The binder covers a patch on a Leptospira nucleic acid-binding protein where helices present leucine, isoleucine, valine and phenylalanine side chains, alongside a short polar loop and several charged residues. The binder is an antibody Fv, and each chain is numbered sequentially, not by an antibody scheme. Every structure and every shift in binding described here is computed, and none is measured.

Target: MRIVLDANVIISALISNGLSHQVVDICIDDHEVFMSKALNTEVLNFFVRKVKTTIDEKHRIAKFLDELGPEIVPKGKPPVICRDKNDNHVLHLVQTCSARILISGDQDLLVLKKHEHTPILTPRQFLEVLNSGKLDGENFA

Starting design: VH: QVQLQESGPGLVKPSETLSLTCTVSGFLVSGYIHHWVRQAPGKGLEWLGVIYYLGITKYNTPFTSRLTISVDTSKNQFSLKLSSVTAADTAVYYCARQDSIELAHWGQGTLVTVSS VL: EIVLTQSPDFQSVTPKEKVTITCRASQSVDTGLHWYQQKPDQSPKLLIKHASESVSGIPSRFSGSGSGTDFTLTINSLEAEDAATYYCQQDYQLLLTFGQGTKLEIK

A model of the two together, with the target as the first chain:
Amino acid sequence: MRIVLDANVIISALISNGLSHQVVDICIDDHEVFMSKALNTEVLNFFVRKVKTTIDEKHRIAKFLDELGPEIVPKGKPPVICRDKNDNHVLHLVQTCSARILISGDQDLLVLKKHEHTPILTPRQFLEVLNSGKLDGENFA
Amino acid sequence: QVQLQESGPGLVKPSETLSLTCTVSGFLVSGYIHHWVRQAPGKGLEWLGVIYYLGITKYNTPFTSRLTISVDTSKNQFSLKLSSVTAADTAVYYCARQDSIELAHWGQGTLVTVSS
Amino acid sequence: EIVLTQSPDFQSVTPKEKVTITCRASQSVDTGLHWYQQKPDQSPKLLIKHASESVSGIPSRFSGSGSGTDFTLTINSLEAEDAATYYCQQDYQLLLTFGQGTKLEIK
Repeated sequence: MRIVLDANVIISALISNGLSHQVVDICIDDHEVFMSKALNTEVLNFFVRKVKTTIDEKHRIAKFLDELGPEIVPKGKPPVICRDKNDNHVLHLVQTCSARILISGDQDLLVLKKHEHTPILTPRQFLEVLNSGKLDGENFA
Repeated sequence: QVQLQESGPGLVKPSETLSLTCTVSGFLVSGYIHHWVRQAPGKGLEWLGVIYYLGITKYNTPFTSRLTISVDTSKNQFSLKLSSVTAADTAVYYCARQDSIELAHWGQGTLVTVSS
Repeated sequence: EIVLTQSPDFQSVTPKEKVTITCRASQSVDTGLHWYQQKPDQSPKLLIKHASESVSGIPSRFSGSGSGTDFTLTINSLEAEDAATYYCQQDYQLLLTFGQGTKLEIK
């Protein structure tokens, strides 16, 4: 499936051993992940500013993000839906790559439940869909 | 079974480098996040630092200039080096594995004494 | 840095009594607080995770409550083996911190 992961899911996958870590591993192995310059920048800025990573650590994170998925230049008019303008760039990427699923831990995105035809799921909800093949009791396939 | 075991010299001279290794078994060191914690005799627990995935490290503020945490995946180990030690660095040193974010698995601890 | 202040520092307690230990954070940690037991000459042992979640293999007499800045560890019907030092620890920030500890002794 074509998947977009928001920055918080990617960050959590690198700094915690929980559902985000499992989801990112599954996506690398079995799915197609798409990135953007804005998404890459958001992840790297967290590590530079909050973790205060060394230059070598930053390079390893950048290499990981390059291997996670291709960087797509979003096209068309960006959506203006979320109050936080930084969240609209991830929806723009979803539109551009026609993502099947957006995986997010951000309540501002999750409250939308979907963007156009793309469901917005937590890491837990994504794992539940993979196990059952159903979303909200209906076939997802 | 999940096990962690600290090893290294029990006595280190002042100004030298304290070097410890944690050998893990029952899991791959690369699959988890690891911490070092110490406890001076009769004192509380002091968090030293963490090594995340991709070898990303974060150290407690007093130790940023002296502490190095690293992983050796071929030996299934992670390590601590603390440079320029003084008597204040005398403590029991614990390695720990993070499950979600909590420290659920601990080694037995090893006492390191800094003395001439 | 988030400072965790435990109360009391020390308590002499009678078996079968209810014991309450508090942990106060200098700023909100939401539910990102854990409790550990350390018996003499032993490593710390996780008792309660995420403020109130039980841990497999821990007796049900141990319970936790709270969120934000004020947290409580409760031992319902203390046993002699519960004589130990108890620590809270926060994971809300990347710099983890421990409380100073609460030592329980049996009368």

At the start, heavy CDR2 supplies most of the interface, reaching target residues that include Leu14, Ile15, Phe47, Ile61 and Phe64. Heavy CDR1 and CDR3 meet the target loop at Ser16 and Asn17, while light Leu94 rests against target Lys50 and Val51. Each variant is made from the running best and compared with it.

## Heavy Tyr53Ser

Heavy Tyr53, changed here to serine, lies against target Leu14 and His21 and hydrogen-bonds to Asn17. The change is predicted to destabilize the complex greatly, so the starting design remains the running best. The variant cannot be placed reliably on the target. Serine is probably too small to cover the surface that the ring occupies.

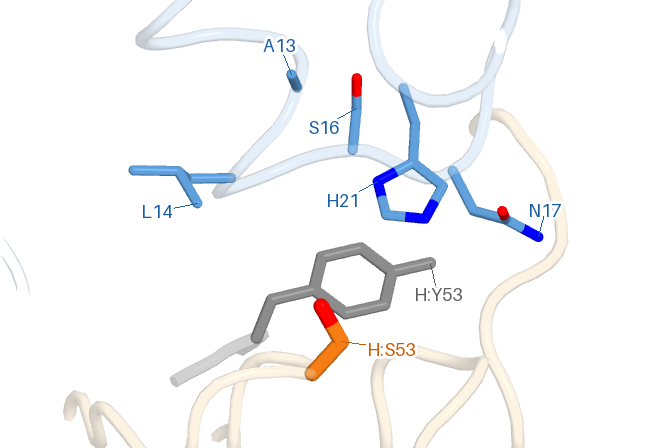
Heavy Tyr53Ser is overlaid on the earlier design's pose, with the old side chain gray, the new one orange, and target residues including Leu14, Asn17 and His21 blue. Here and below, any dashes link polar atoms that lie close in one sampled model; a bond that most other predictions lack is treated as absent in the text.

## Heavy Leu54Val

Valine replaces heavy Leu54, which nestles among target Leu14, Ile61 and Phe64 while its backbone hydrogen-bonds to Arg60. This variant underperforms badly in silico and is set aside. No dependable binding geometry emerges, but a shorter side chain that branches close to the backbone plausibly fails to fill this hydrophobic site.

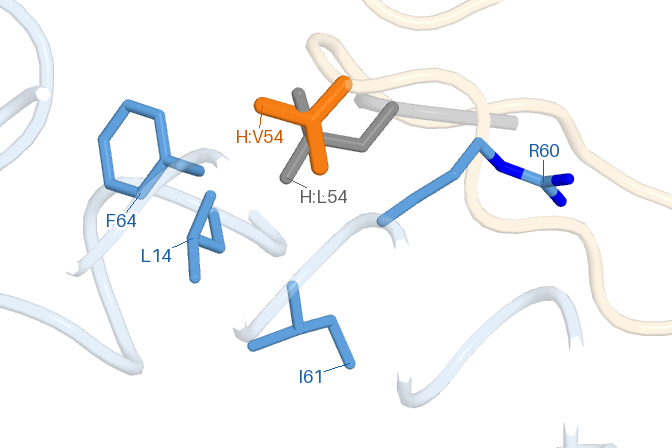
Heavy Leu54Val is shown with target Leu14, Arg60, Ile61 and Phe64.

## Heavy Tyr53Phe

Phenylalanine keeps the ring of heavy Tyr53, which contacts target Leu14 and His21, but drops the hydroxyl available for its hydrogen bond to Asn17. The change is expected to help, and it enters the running best. Heavy Phe53 touches all three target residues and forms a backbone-to-backbone hydrogen bond with Leu14, although heavy Tyr32 loses contact with target Asn17. The hydroxyl seems dispensable, and the ring may settle better without it.

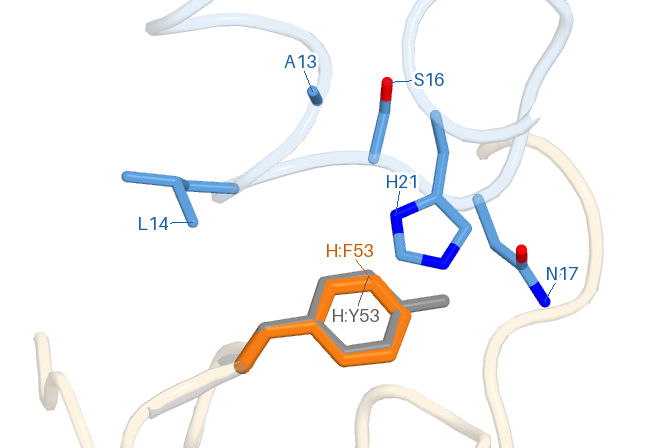
Heavy Tyr53Phe appears beside target Leu14, Ser16, Asn17 and His21.

## Heavy Leu54Ile + Ser100Thr

Heavy Leu54, set among target Leu14, Ile61 and Phe64, becomes isoleucine. Heavy Ser100, whose backbone bonds to that of target Asn17, becomes threonine. Together they are expected to hurt, and neither is kept. Both new residues retain the old contacts, and heavy Ile56 even gains target Leu14, so the contacts do not explain the result. Both changes add branching near the backbone, which might strain either loop.

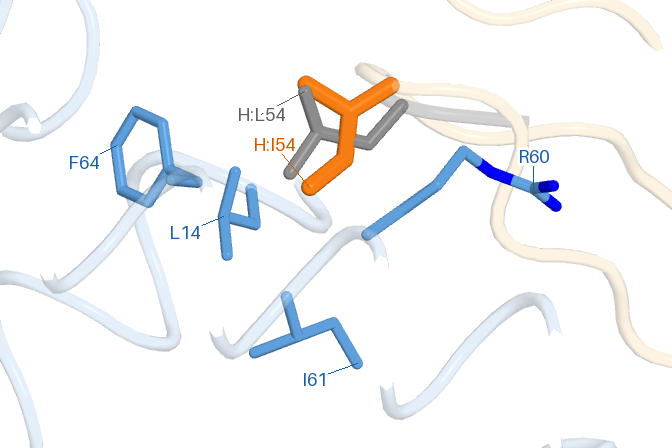
Heavy Leu54Ile is drawn with target Leu14, Arg60, Ile61 and Phe64.

## Heavy Ile33Val

Valine trims one carbon from heavy Ile33, which touches target Ile15 and Ser16. The variant outperforms the running best in silico and takes its place. Heavy Val33 touches only Ser16, but heavy Tyr32 regains target Asn17 and heavy Phe53 now reaches target Ser16. The smaller residue probably lets its neighbors close in on the target loop.

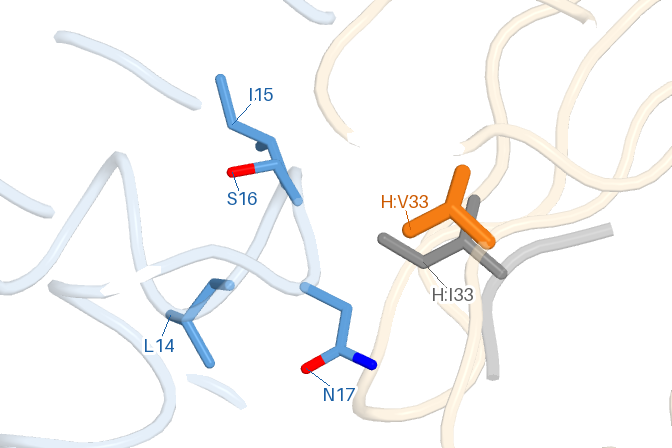
Heavy Ile33Val is shown near target Ile15, Ser16 and Asn17.

## Heavy Thr57Ile

Heavy Thr57 hydrogen-bonds to target Glu57 through both backbone and side chain. Changing it to isoleucine is predicted to destabilize the complex severely, so threonine stays. Only the backbone bond survives, and heavy Gly31 also loses a backbone bond to target Asn17. The likely cost is that a carboxylate now faces hydrocarbon in place of a hydroxyl partner.

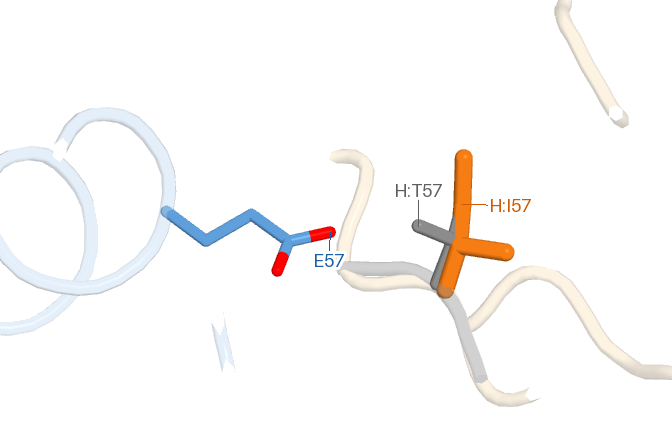
Heavy Thr57Ile appears with target Glu57.

## Heavy Val33Ile + His34Leu

Heavy Val33, which contacts target Ser16, returns to isoleucine, while heavy His34, which has no lasting target contact, becomes leucine. The pair underperforms by a wide margin in silico and is dropped. Heavy Ile33 recovers target Ile15, but heavy Gly31 and Tyr32 let go of target Asn17, and heavy Phe53 leaves target Ser16. This fits crowding at heavy position 33, although Leu34, also without steady target contact, could disturb the antibody's own packing.

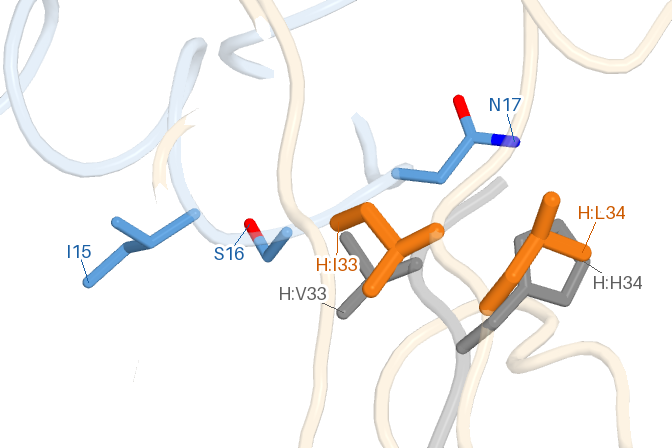
Heavy Val33Ile + His34Leu is shown with target Ile15, Ser16 and Asn17.

## Heavy Tyr32Trp

Tryptophan replaces heavy Tyr32, which leans on target Asn17. Predicted binding is essentially unchanged, and the running best keeps tyrosine. Heavy Trp32 makes the same contact, suggesting that the larger ring fits but has nothing more to offer.

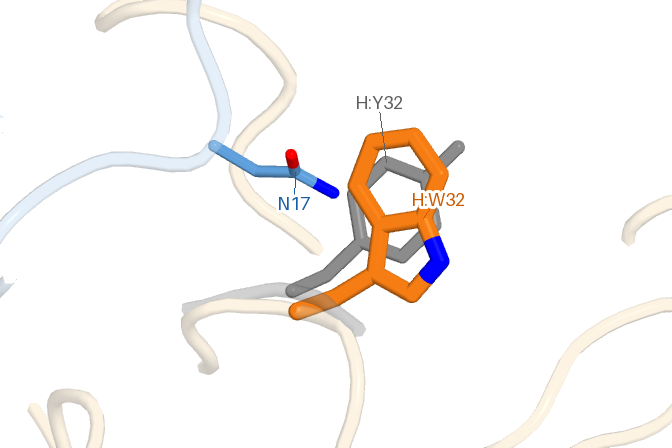
Heavy Tyr32Trp is drawn beside target Asn17.

## Heavy Leu54Ile + Gln98Tyr

Isoleucine replaces heavy Leu54 at target Leu14, Ile61 and Phe64, and tyrosine replaces heavy Gln98, which hydrogen-bonds to the backbone of target Ile15. The combination is expected to hurt a great deal and is not carried forward. Its placement is too uncertain for contacts to be read. A bulky ring might break the glutamine's bond and crowd the interface, but neither change is tested alone.

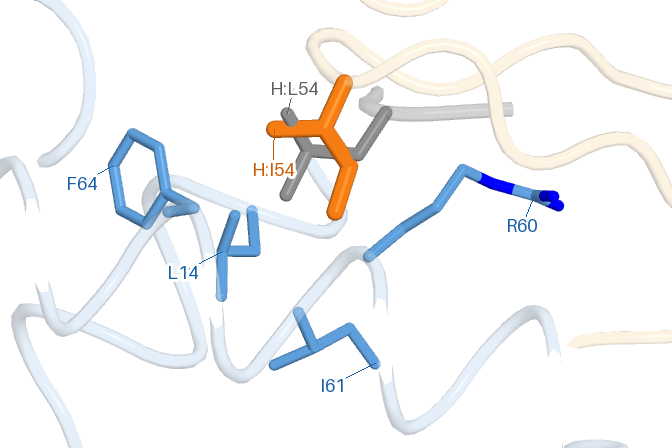
Heavy Leu54Ile appears with target Leu14, Arg60, Ile61 and Phe64.

## Heavy Val33Trp + Gly55Asp

Heavy Val33, next to target Ser16, becomes tryptophan, and heavy Gly55, whose backbone bonds to target Arg60, becomes aspartate. In silico the variant underperforms sharply, leaving the running best as it is. There is no trustworthy model of this complex. Tryptophan may be too large for the site, and losing glycine may restrict the shape of heavy CDR2; either or both could be responsible.

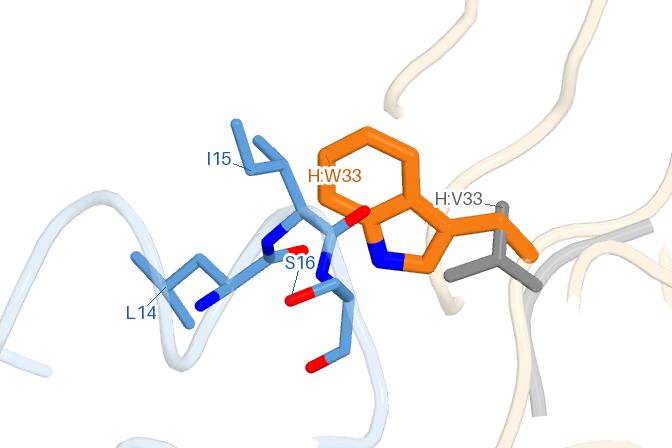
Heavy Val33Trp is overlaid on the earlier design's pose beside target Leu14, Ile15 and Ser16.

## Heavy Phe53Leu

Heavy Phe53 spans target Leu14, Ser16, Asn17 and His21. Leucine in its place is predicted to destabilize the complex markedly, so phenylalanine is retained. Heavy Leu53 keeps target Leu14 and His21, along with the backbone bond, but misses Ser16 and Asn17. Heavy Ile56 picks up target Glu57. Hydrophobicity alone appears insufficient where a broad, flat ring can cover both helix and loop.

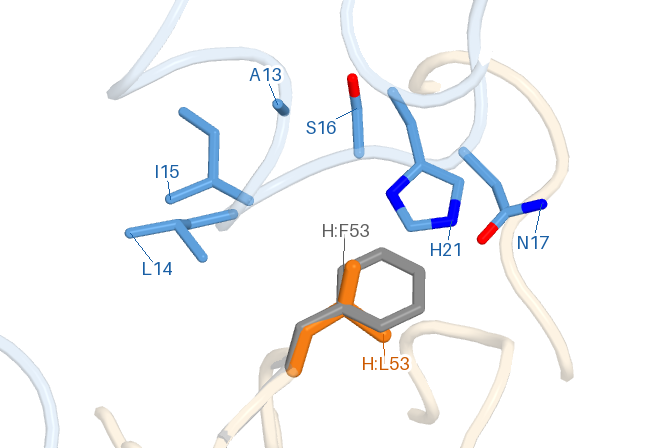
Heavy Phe53Leu is shown among target Leu14, Ser16, Asn17 and His21.

## Heavy Tyr32Thr

Threonine takes the place of heavy Tyr32 against target Asn17. This change is expected to hurt and is left out. Heavy Thr32 only grazes Asn17, while heavy Ile56 gains contact with target Glu57. Since tryptophan is tolerated here, the position probably needs the reach of a large side chain.

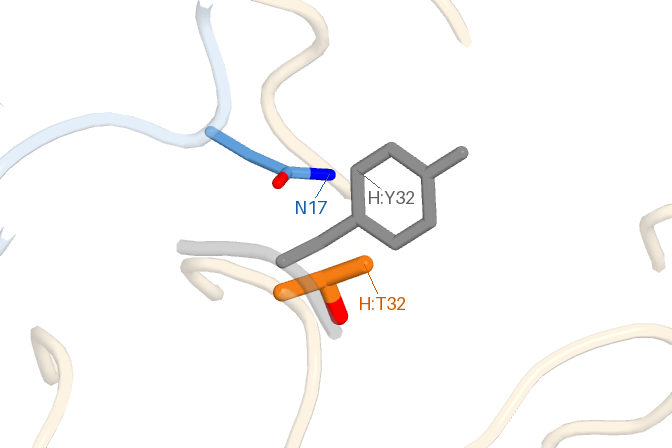
Heavy Tyr32Thr is drawn with target Asn17.

## Heavy Lys58Phe + Ser100Asp

Heavy Lys58, which touches target Val51 and hydrogen-bonds to the backbone of Lys50, becomes phenylalanine. Heavy Ser100, by now only brushing target Ser16, becomes aspartate. The pair is predicted to stabilize the complex, and both changes join the running best. Heavy Phe58 keeps the Val51 contact without the hydrogen bond, heavy Asp100 bonds through its backbone to target Asn17, and heavy Ile56 reaches target Glu57. A ring may suit the valine better than a positive charge near target Lys50 does, and aspartate may help position heavy CDR3, but their contributions cannot be separated.

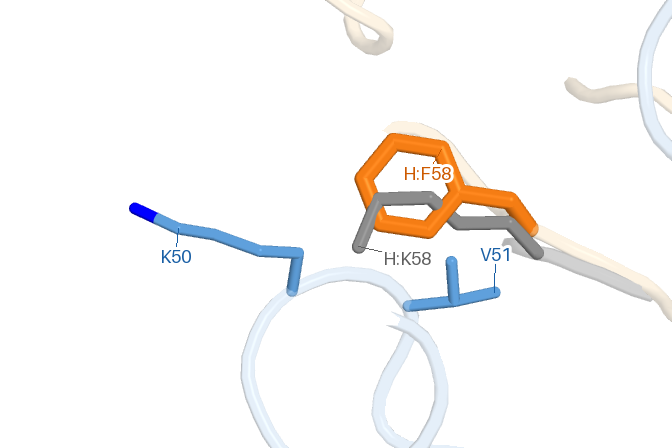
Heavy Lys58Phe appears beside target Lys50 and Val51.

## Heavy Phe53Met

Methionine replaces the heavy Phe53 ring that covers target Leu14, Ser16, Asn17 and His21. The variant underperforms heavily in silico and is discarded. Like leucine, it holds Leu14, His21 and the backbone bond but loses both target loop residues. A flexible chain apparently cannot stand in for the aromatic face.

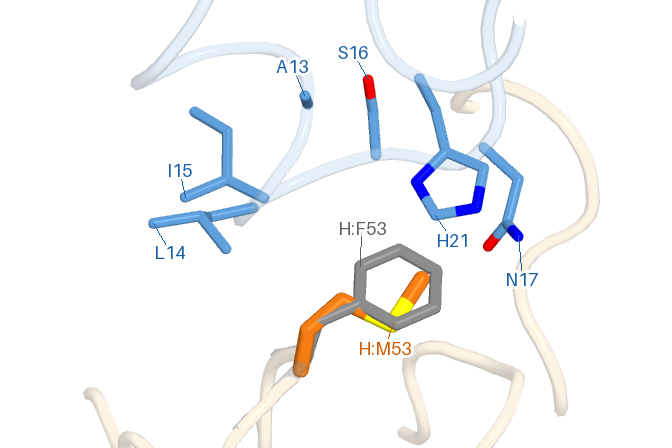
Heavy Phe53Met is shown with target Leu14, Ser16, Asn17 and His21.

## Heavy Phe53Leu + Phe58Asn

Heavy Phe53, lying across target Leu14, Ser16, Asn17 and His21, becomes leucine, and heavy Phe58, against target Val51, becomes asparagine. The two changes are expected to hurt, and the running best stands. Heavy Leu53 retains only His21, while heavy Asn58 still touches Val51. Elsewhere, heavy Leu54 loses target Ile61, heavy Ile56 loses target Glu57, and light Leu94 loses target Lys50. The earlier leucine variant suggests that heavy position 53 contributes to the loss, but the effect of asparagine is unresolved.

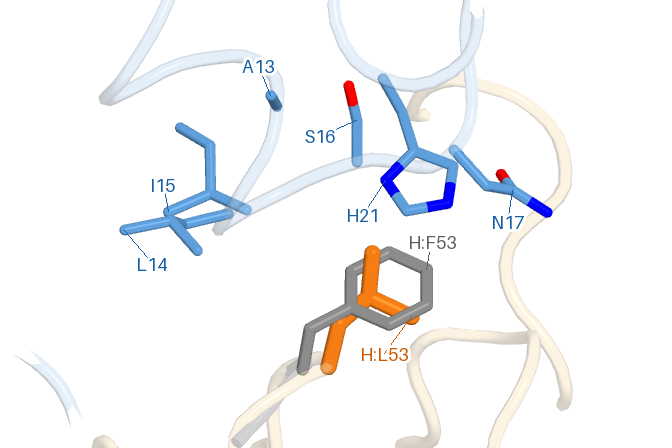
Heavy Phe53Leu is drawn beside target Leu14, Ser16, Asn17 and His21.

## What the predictions favor

The best design overall carries heavy Ile33Val + Tyr53Phe + Lys58Phe + Ser100Asp. It far outperforms the starting design in silico, and its interface is predicted with confidence.

Final design: VH: QVQLQESGPGLVKPSETLSLTCTVSGFLVSGYVHHWVRQAPGKGLEWLGVIYFLGITFYNTPFTSRLTISVDTSKNQFSLKLSSVTAADTAVYYCARQDDIELAHWGQGTLVTVSS VL: EIVLTQSPDFQSVTPKEKVTITCRASQSVDTGLHWYQQKPDQSPKLLIKHASESVSGIPSRFSGSGSGTDFTLTINSLEAEDAATYYCQQDYQLLLTFGQGTKLEIK

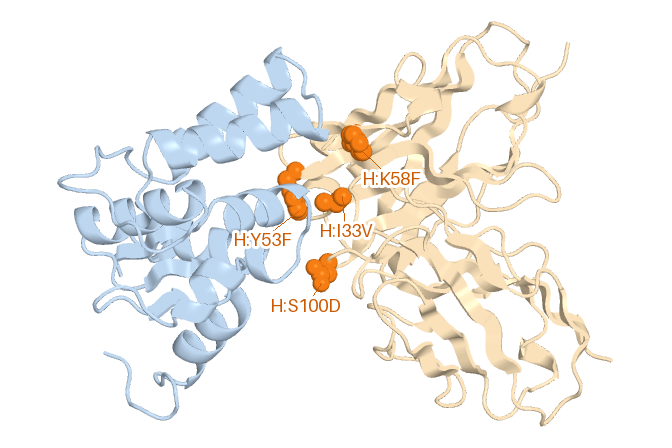
The whole final complex shows the target in pale blue and the binder in pale orange, with side chains that differ from the start as orange spheres.

The predictions favor an interface carried by heavy CDR2. Heavy position 53 prefers phenylalanine, bridging target Leu14 and His21 to the polar loop. Heavy 54 prefers leucine against target Leu14, Ile61 and Phe64, and heavy 57 a hydroxyl for target Glu57. Heavy Tyr52, heavy Ile56 and light Leu94 add hydrophobic contacts, though no variant tests them.

Around this core, the favored residues are an aromatic at heavy 32 against target Asn17, a compact valine at heavy 33, and heavy Phe58 and Asp100 as a pair. Heavy His34, Gly55 and Gln98 are changed only in combinations that underperform in silico, so keeping them is the cautious choice. The predictions argue against small or nonaromatic residues at heavy 53, branching near the backbone at heavy 54, extra bulk at heavy 33, a short side chain at heavy 32, and a nonpolar one at heavy 57.